Mutating a minibinder against type III pantothenate kinase

The target was type III pantothenate kinase from Planctomycetaceae.

Target sequence: MTQTWSLAIDSGNSRVKFGLFRDQSHAQFEEPIEFLALDLQSPLPVEILKQWCRRALASGANKLQSIAGGSNPRALDCLLAAWPEVAMSSDDAAEQSFWPRPHVLRSGLDLPIVIDVDAPERVGLDRLFNAVAGNTIRLPDQPAILVDAGTATTIDWVDATGRFCGGAILPGIELGARALHQYTALLPLISRQELSAPHPHVIGRNTRAAMSSGLFWGHVGAIREISTRLSAHTQPPVLLLTGGSAGILAGEFPQARLVPALGLWGMILSMPVES

Starting binder: DDDDDDDDEDRRKQRRLFRQLKKQFRLEYLRAKRLLREPGGLSREEKRKLVRAFRRSGEREFRKFHRGISRDLRRELRRRFERYLDRLEEEVER

Predicted starting complex, target first:
């Protein structure tokens, strides 16, 4: 009996995410056994990944696989260049000392989802991974709204038949903060910590407070408005929230399901099944 | 000739759409089967609602394809979908 454990690697524009998943043959979403997010400059966390490998083997894994992708192929290539060499026996995961070199997903056109937009080949892989995952969380005949609050915030629609239909892209909260600082003479840089503290009062009584209010409540407002328009004439969609800034936003979306590993799950589901 | 180029591009688009939907149906089937088989999960009525929703979703998809995919490819997708649907109905009867 094959018990496959999987390492998924998503190289984004701000962070690299790692997830450990057990058997995915049933395609029902499960939280990763282990999850790690690192800054792009961080080296490959070999010792942590060794520990995850040992955990998988101790838990009964007899096949190990690795899959990688994401919107930042340069960062991914750098991590892969540092990948430890693995001497694999043909059939025995117990003889492996580390995860195999990842299978790299580079094209959305091979993913298990219909891409219903003008230029399907140009859609970012991260948006498609979220949508593939969303198809295993939404009920049949139920649409999904996918909010990925990363470097950019994407708000994407999966219709009731499971098609990726596109959506909206706006600057993420931190990118907006950087833009206000960089392209004005006097506005300061609002930090993530300032945005993450108790939610800003809507009336900011000084410059930093006014900027925090606009950045936070503007973002909440954009997500609410776009979500409302997307679902105006449909069954109620499931709302999925992911991305590095999702924690900042989660309190304003109590109806949302917070799924930090959404894209990693979608990546796992996109691994070729046969061969 | 421009007409020949358009036909080739349309055929490539149809084959791509066929592959994507085949894979999508497979994932949807696997997930639905898991939900039906989960111990202590759905009641029998809830299982029937799930299978009816699966059927409705597929039928809506086939209505979209009557103009965007060849008759042969649509028939093959429908055969695959009906096999998945038959297997899900068997799971409900267990």

Every structure and every change in binding below came from computation, not from experiment.

The first design added L17I, R26M, L27Y and R60W to the starting binder, the initial reference. In helix 1, L17 had touched target V114, R26 target V273, and L27 target P112 and L269; R60, in helix 2, had formed a salt bridge with target D141. Predicted affinity fell sharply. No reliable pose emerged, and no single mutation could be blamed.

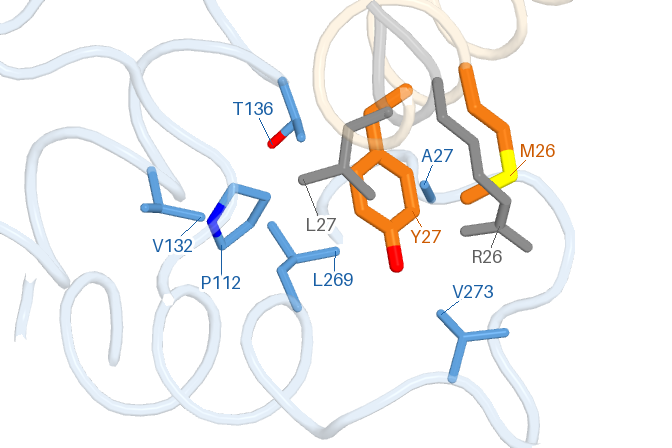
L27Y and R26M near target P112, L269 and V273, with old side chains gray, new ones orange and target residues blue. Each close-up shows one of several predicted models, with close polar atoms joined by dashes; some don't hold up in repeat predictions, and the text doesn't count them.

F65H changed a binder loop residue that had only grazed target R163. The predicted effect was strongly negative. Histidine made no consistent target contact, but losing so marginal a contact hardly explained the drop.

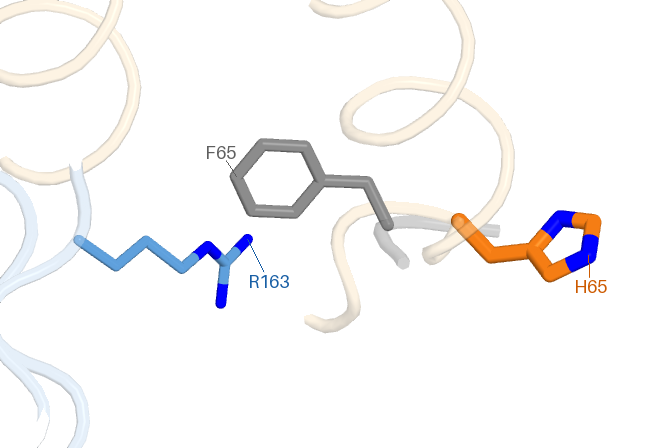
F65H beside target R163.

Q24M replaced a helix 1 glutamine that had rested against target I113 and G162 and hydrogen-bonded to the backbone of V114 and T161. Predicted affinity dropped steeply. Methionine touched target V114 and G162, but it had no amide, so the missing hydrogen bonds were the likely cost.

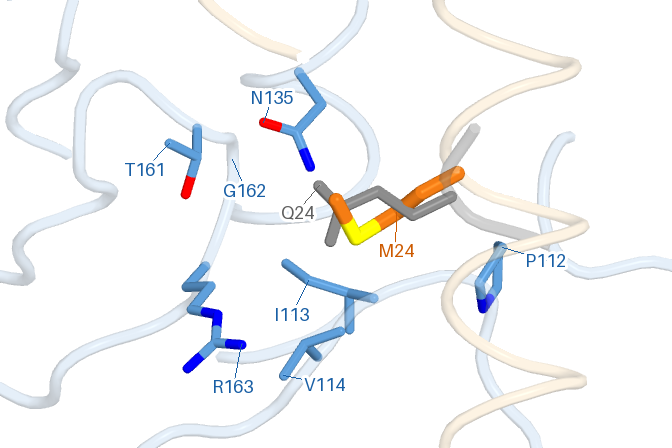
Q24M among target I113, V114, T161 and G162.

L30A shortened a helix 1 leucine that had brushed target S25, H26 and A27. A large fall in predicted affinity followed. Alanine grazed only A27, while binder Q24 lost contact with target I113, and binder R34 with target H26. The leucine may have helped seat its neighbours.

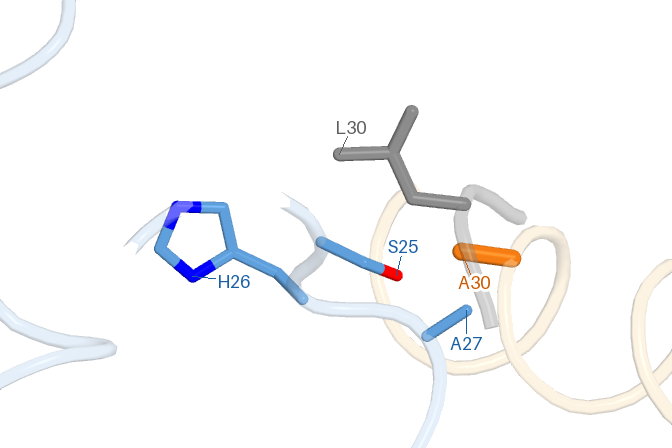
L30A beside target S25, H26 and A27.

R31L removed a helix 1 arginine that had hydrogen-bonded to the target backbone at T136, I137 and R138. The predicted effect was markedly negative. Leucine touched only T136, and the pose shifted: binder K23 gained backbone hydrogen bonds, but binder R16, L17 and Q20 lost contacts with target L109 or V114. That displacement may have mattered more than losing arginine itself.

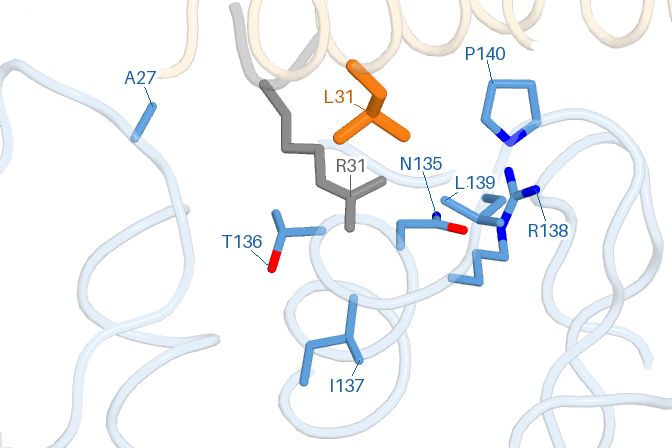
R31L near target T136, I137 and R138.

E28D shortened the helix 1 glutamate that had formed a salt bridge with target R138. Predicted affinity fell far below the reference, and the binder could not be placed with confidence. Since the charge was unchanged, shorter reach or aspartate's weaker preference for helices was probably responsible.

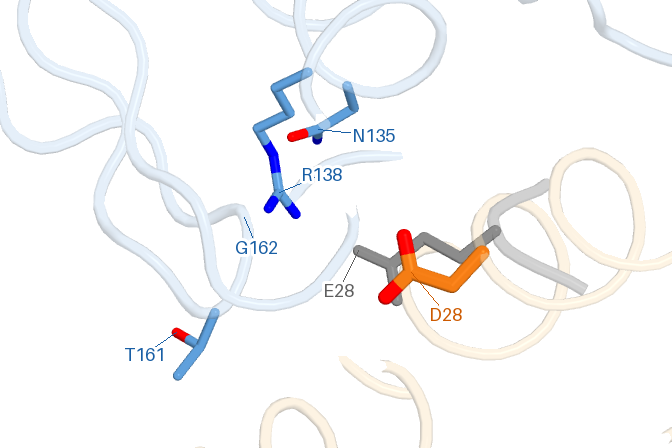
E28D laid onto the earlier pose, near target R138 and T161.

S57Q lengthened a helix 2 serine that had hydrogen-bonded to the backbone of target A160. Predicted affinity rose. Glutamine hydrogen-bonded to target R138 and the backbone of D141, and lay against D141 and T161. Its length apparently let it reach polar groups that serine could not. This design became the reference.

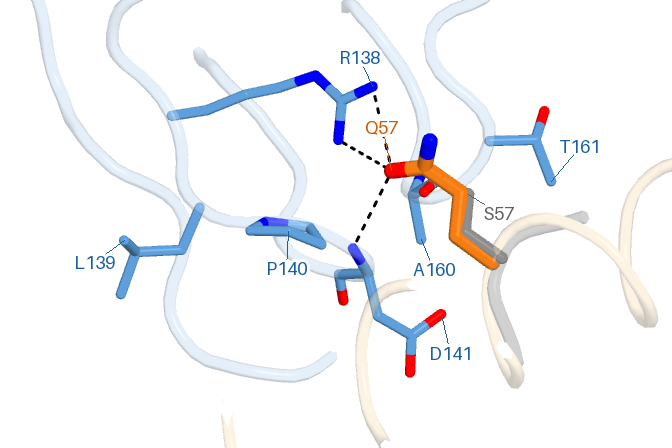
S57Q among target R138, D141, A160 and T161.

Q20S, L27Y, L35P and F65L came next. Binder Q20 had hydrogen-bonded to the backbone of target L109, and binder L27 had covered target P112 and L269; binder L35 and F65 had lightly touched target Q28 and R163, respectively. The predicted effect was strongly negative, with no dependable pose. Proline within helix 1 was one suspect, as was the bulkier tyrosine, but neither was isolated.

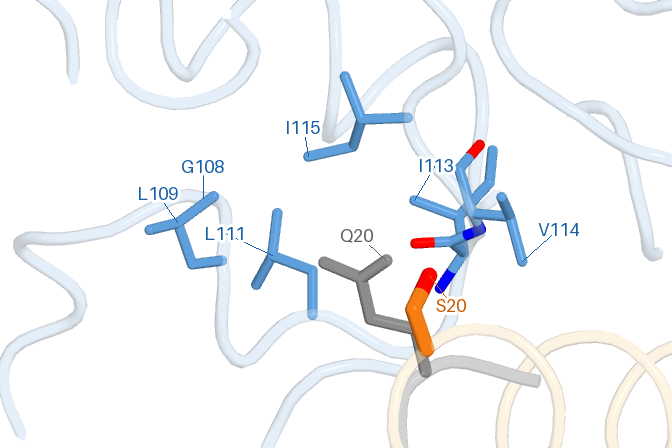
Q20S laid onto the earlier pose, near target L109, I113 and V114.

Another design combined Q20K, R34Q, L50Q and Q57L. Besides its backbone bond, binder Q20 had touched target I113 and V114. Binder R34 had met target H26 and Q28, L50 target P140, and Q57 target R138, D141 and T161. Predicted affinity plunged, and no clear binding mode remained. Losing the glutamines' hydrogen bonds was a plausible, unproven cause.

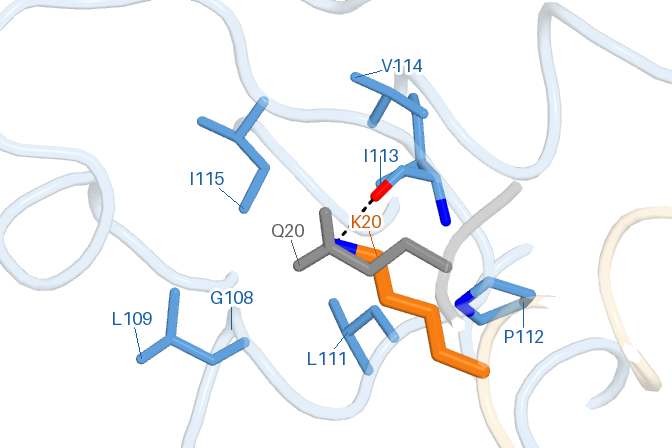
Q20K near target L109, I113 and V114.

R16Y, Q24Y, R31H and A53I were made together. Binder R16 had leaned on target L109 and binder A53 on target P140, while Q24 and R31 had bonded to the target backbone. Predicted affinity fell heavily. Without a trustworthy pose, crowding by the larger residues at 24 and 53 remained a guess.

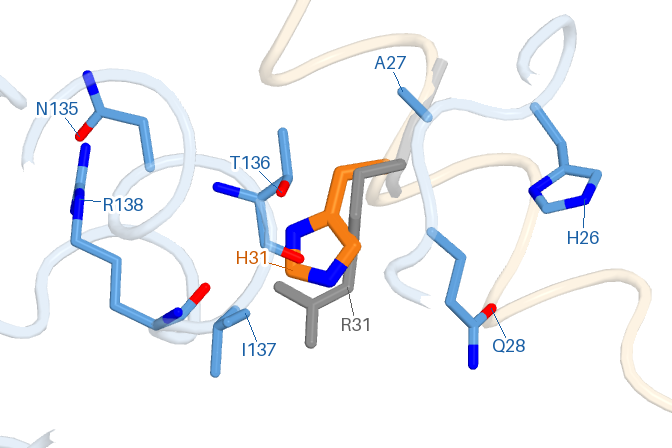
R31H laid onto the earlier pose, near target T136, I137 and R138.

E28Q, Q57E, R60Y and E61F altered a polar patch. Binder E28, R60 and E61 had formed salt bridges with target R138, D141 and R163, respectively, and binder Q57 had bonded to R138 and D141. The predicted effect was negative. Binder E57 took over the bridge to R138, binder Q28 bonded to the backbone of target T161, and both aromatic rings lay against target T161 and R163. Binder R31 also rearranged. The new packing perhaps failed to repay the charge pairs lost from helix 2.

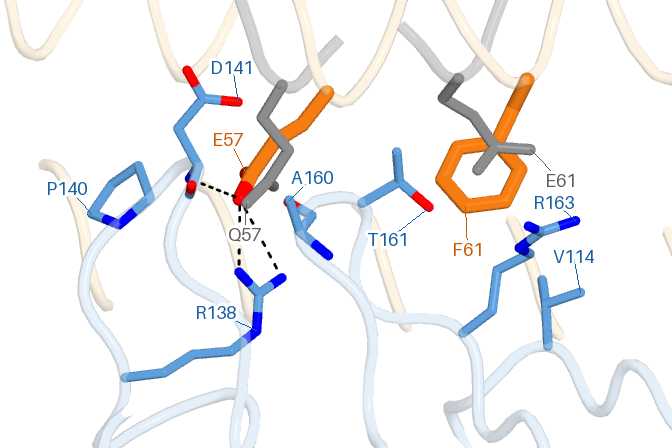
Q57E and E61F near target R138, D141, T161 and R163.

The next mutations were R16A, Q24M, E28M and K64E. Binder R16 had touched target L109, Q24 the target backbone, and E28 target R138; binder K64 had paired with target D159, close to the like-charged R163. Predicted affinity fell a long way. Alanine still touched L109 and glutamate bridged to R163, but binder M24 touched only target V114, M28 had no stable partner, and Q57 lost its hydrogen bonds. Q24M, already costly alone, probably contributed.

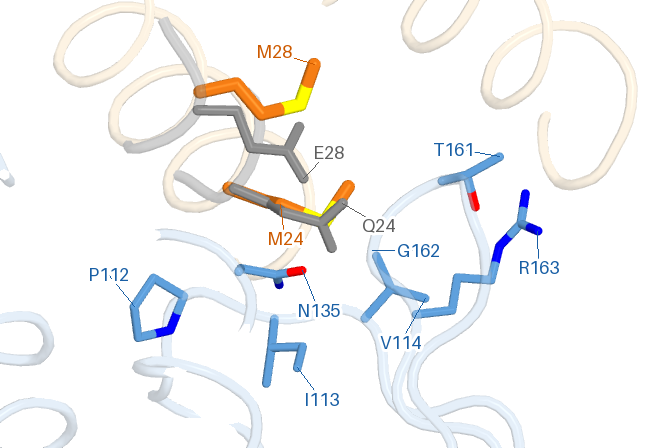
Q24M and E28M near target V114, N135, T161 and G162.

E61L replaced the helix 2 glutamate that had hydrogen-bonded to target T161 and paired with R163. Predicted affinity declined. Leucine only rested against T161, and binder K64 lost its bridge to target D159. Contacts gained along helix 1 apparently did not offset the weakened polar network.

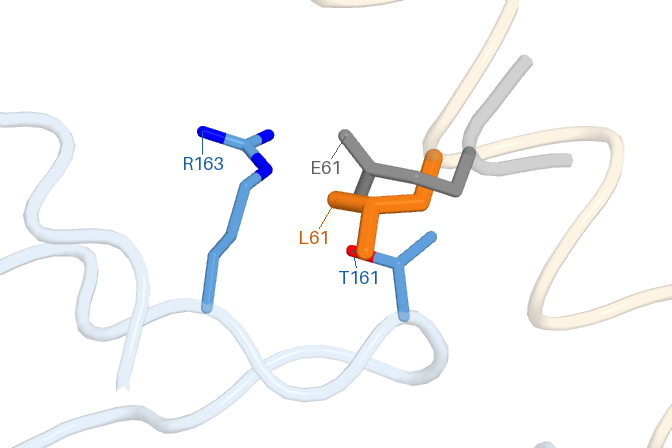
E61L beside target T161 and R163.

K23G, R31A, R34G and K64H replaced four basic binder residues. K23 had bonded to the backbone of target D110, and R31 to that of target T136 through R138. R34 had touched target H26 and Q28, and K64 had paired with target D159 beside R163. The predicted effect was positive, and this design, still carrying S57Q, became the reference. The glycines merely skimmed the target, alanine touched T136, and histidine lay against target T161 and R163. Less repulsion from R163 may have helped, but the contacts did not clearly explain the gain, and no mutation could be credited alone. Alanine perhaps fitted at 31 where leucine had not, or the other mutations compensated.

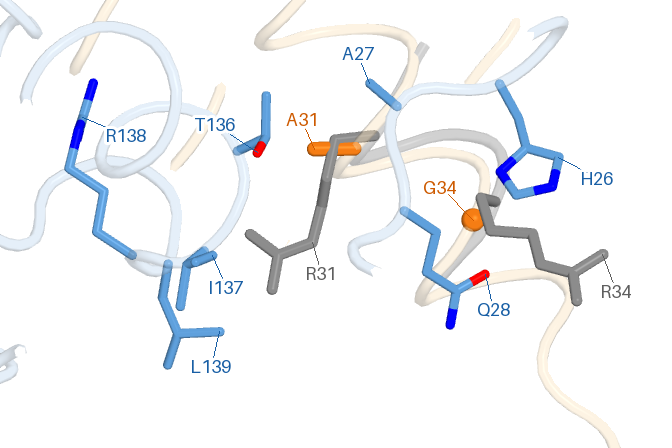
R31A and R34G near target H26, Q28 and T136.

E28Q, on its own, neutralized the binder glutamate that had paired with target R138. Predicted affinity was essentially unchanged, and the reference was kept. Glutamine hydrogen-bonded to the backbone of target T161, and binder Q57 gained contact with target P140. Together with E28D, this suggested that a polar side chain's length mattered more here than its charge.

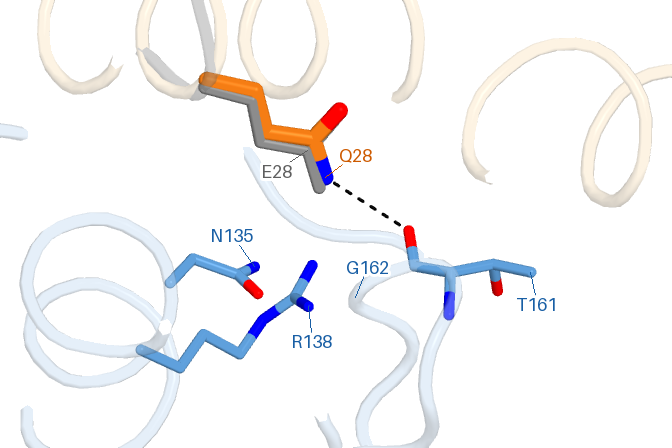
E28Q near target R138 and T161.

The best design overall carried K23G, R31A, R34G, S57Q and K64H. Its modelled interface was confident, and its predicted affinity was far above that of the start.

Final binder: DDDDDDDDEDRRKQRRLFRQLKGQFRLEYLAAKGLLREPGGLSREEKRKLVRAFRRQGEREFRHFHRGISRDLRRELRRRFERYLDRLEEEVER

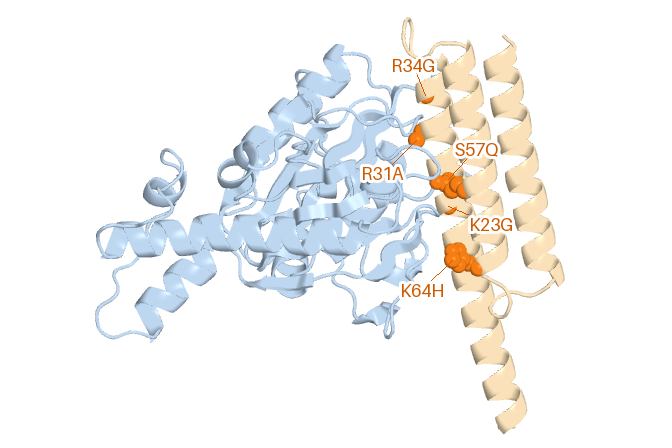
The final complex, with the target pale blue, the binder pale orange and side chains that differ from the start as orange spheres.

On binder helix 1, the predictions favored glutamines at 20 and 24 that bonded to the target backbone, with the clearest evidence at 24. Around them, the best design kept L17 and L21 against target V114, and L27 against target P112 and L269. Position 28 suited glutamate or glutamine, and position 30 preferred leucine to alanine. On helix 2, the predictions favored glutamine at 57, reaching target R138 and D141, and glutamate at 61, facing target T161 and R163. Binder L50, A53 and F54 covered target P140, and binder R56 and R60 paired with target D141, though none of these was tested alone.

The predictions disfavored methionine at 24, aspartate at 28, leucine at 31 or 61, and histidine at 65. Long basic side chains at 23, 31, 34 and 64 appeared dispensable, at least when replaced together.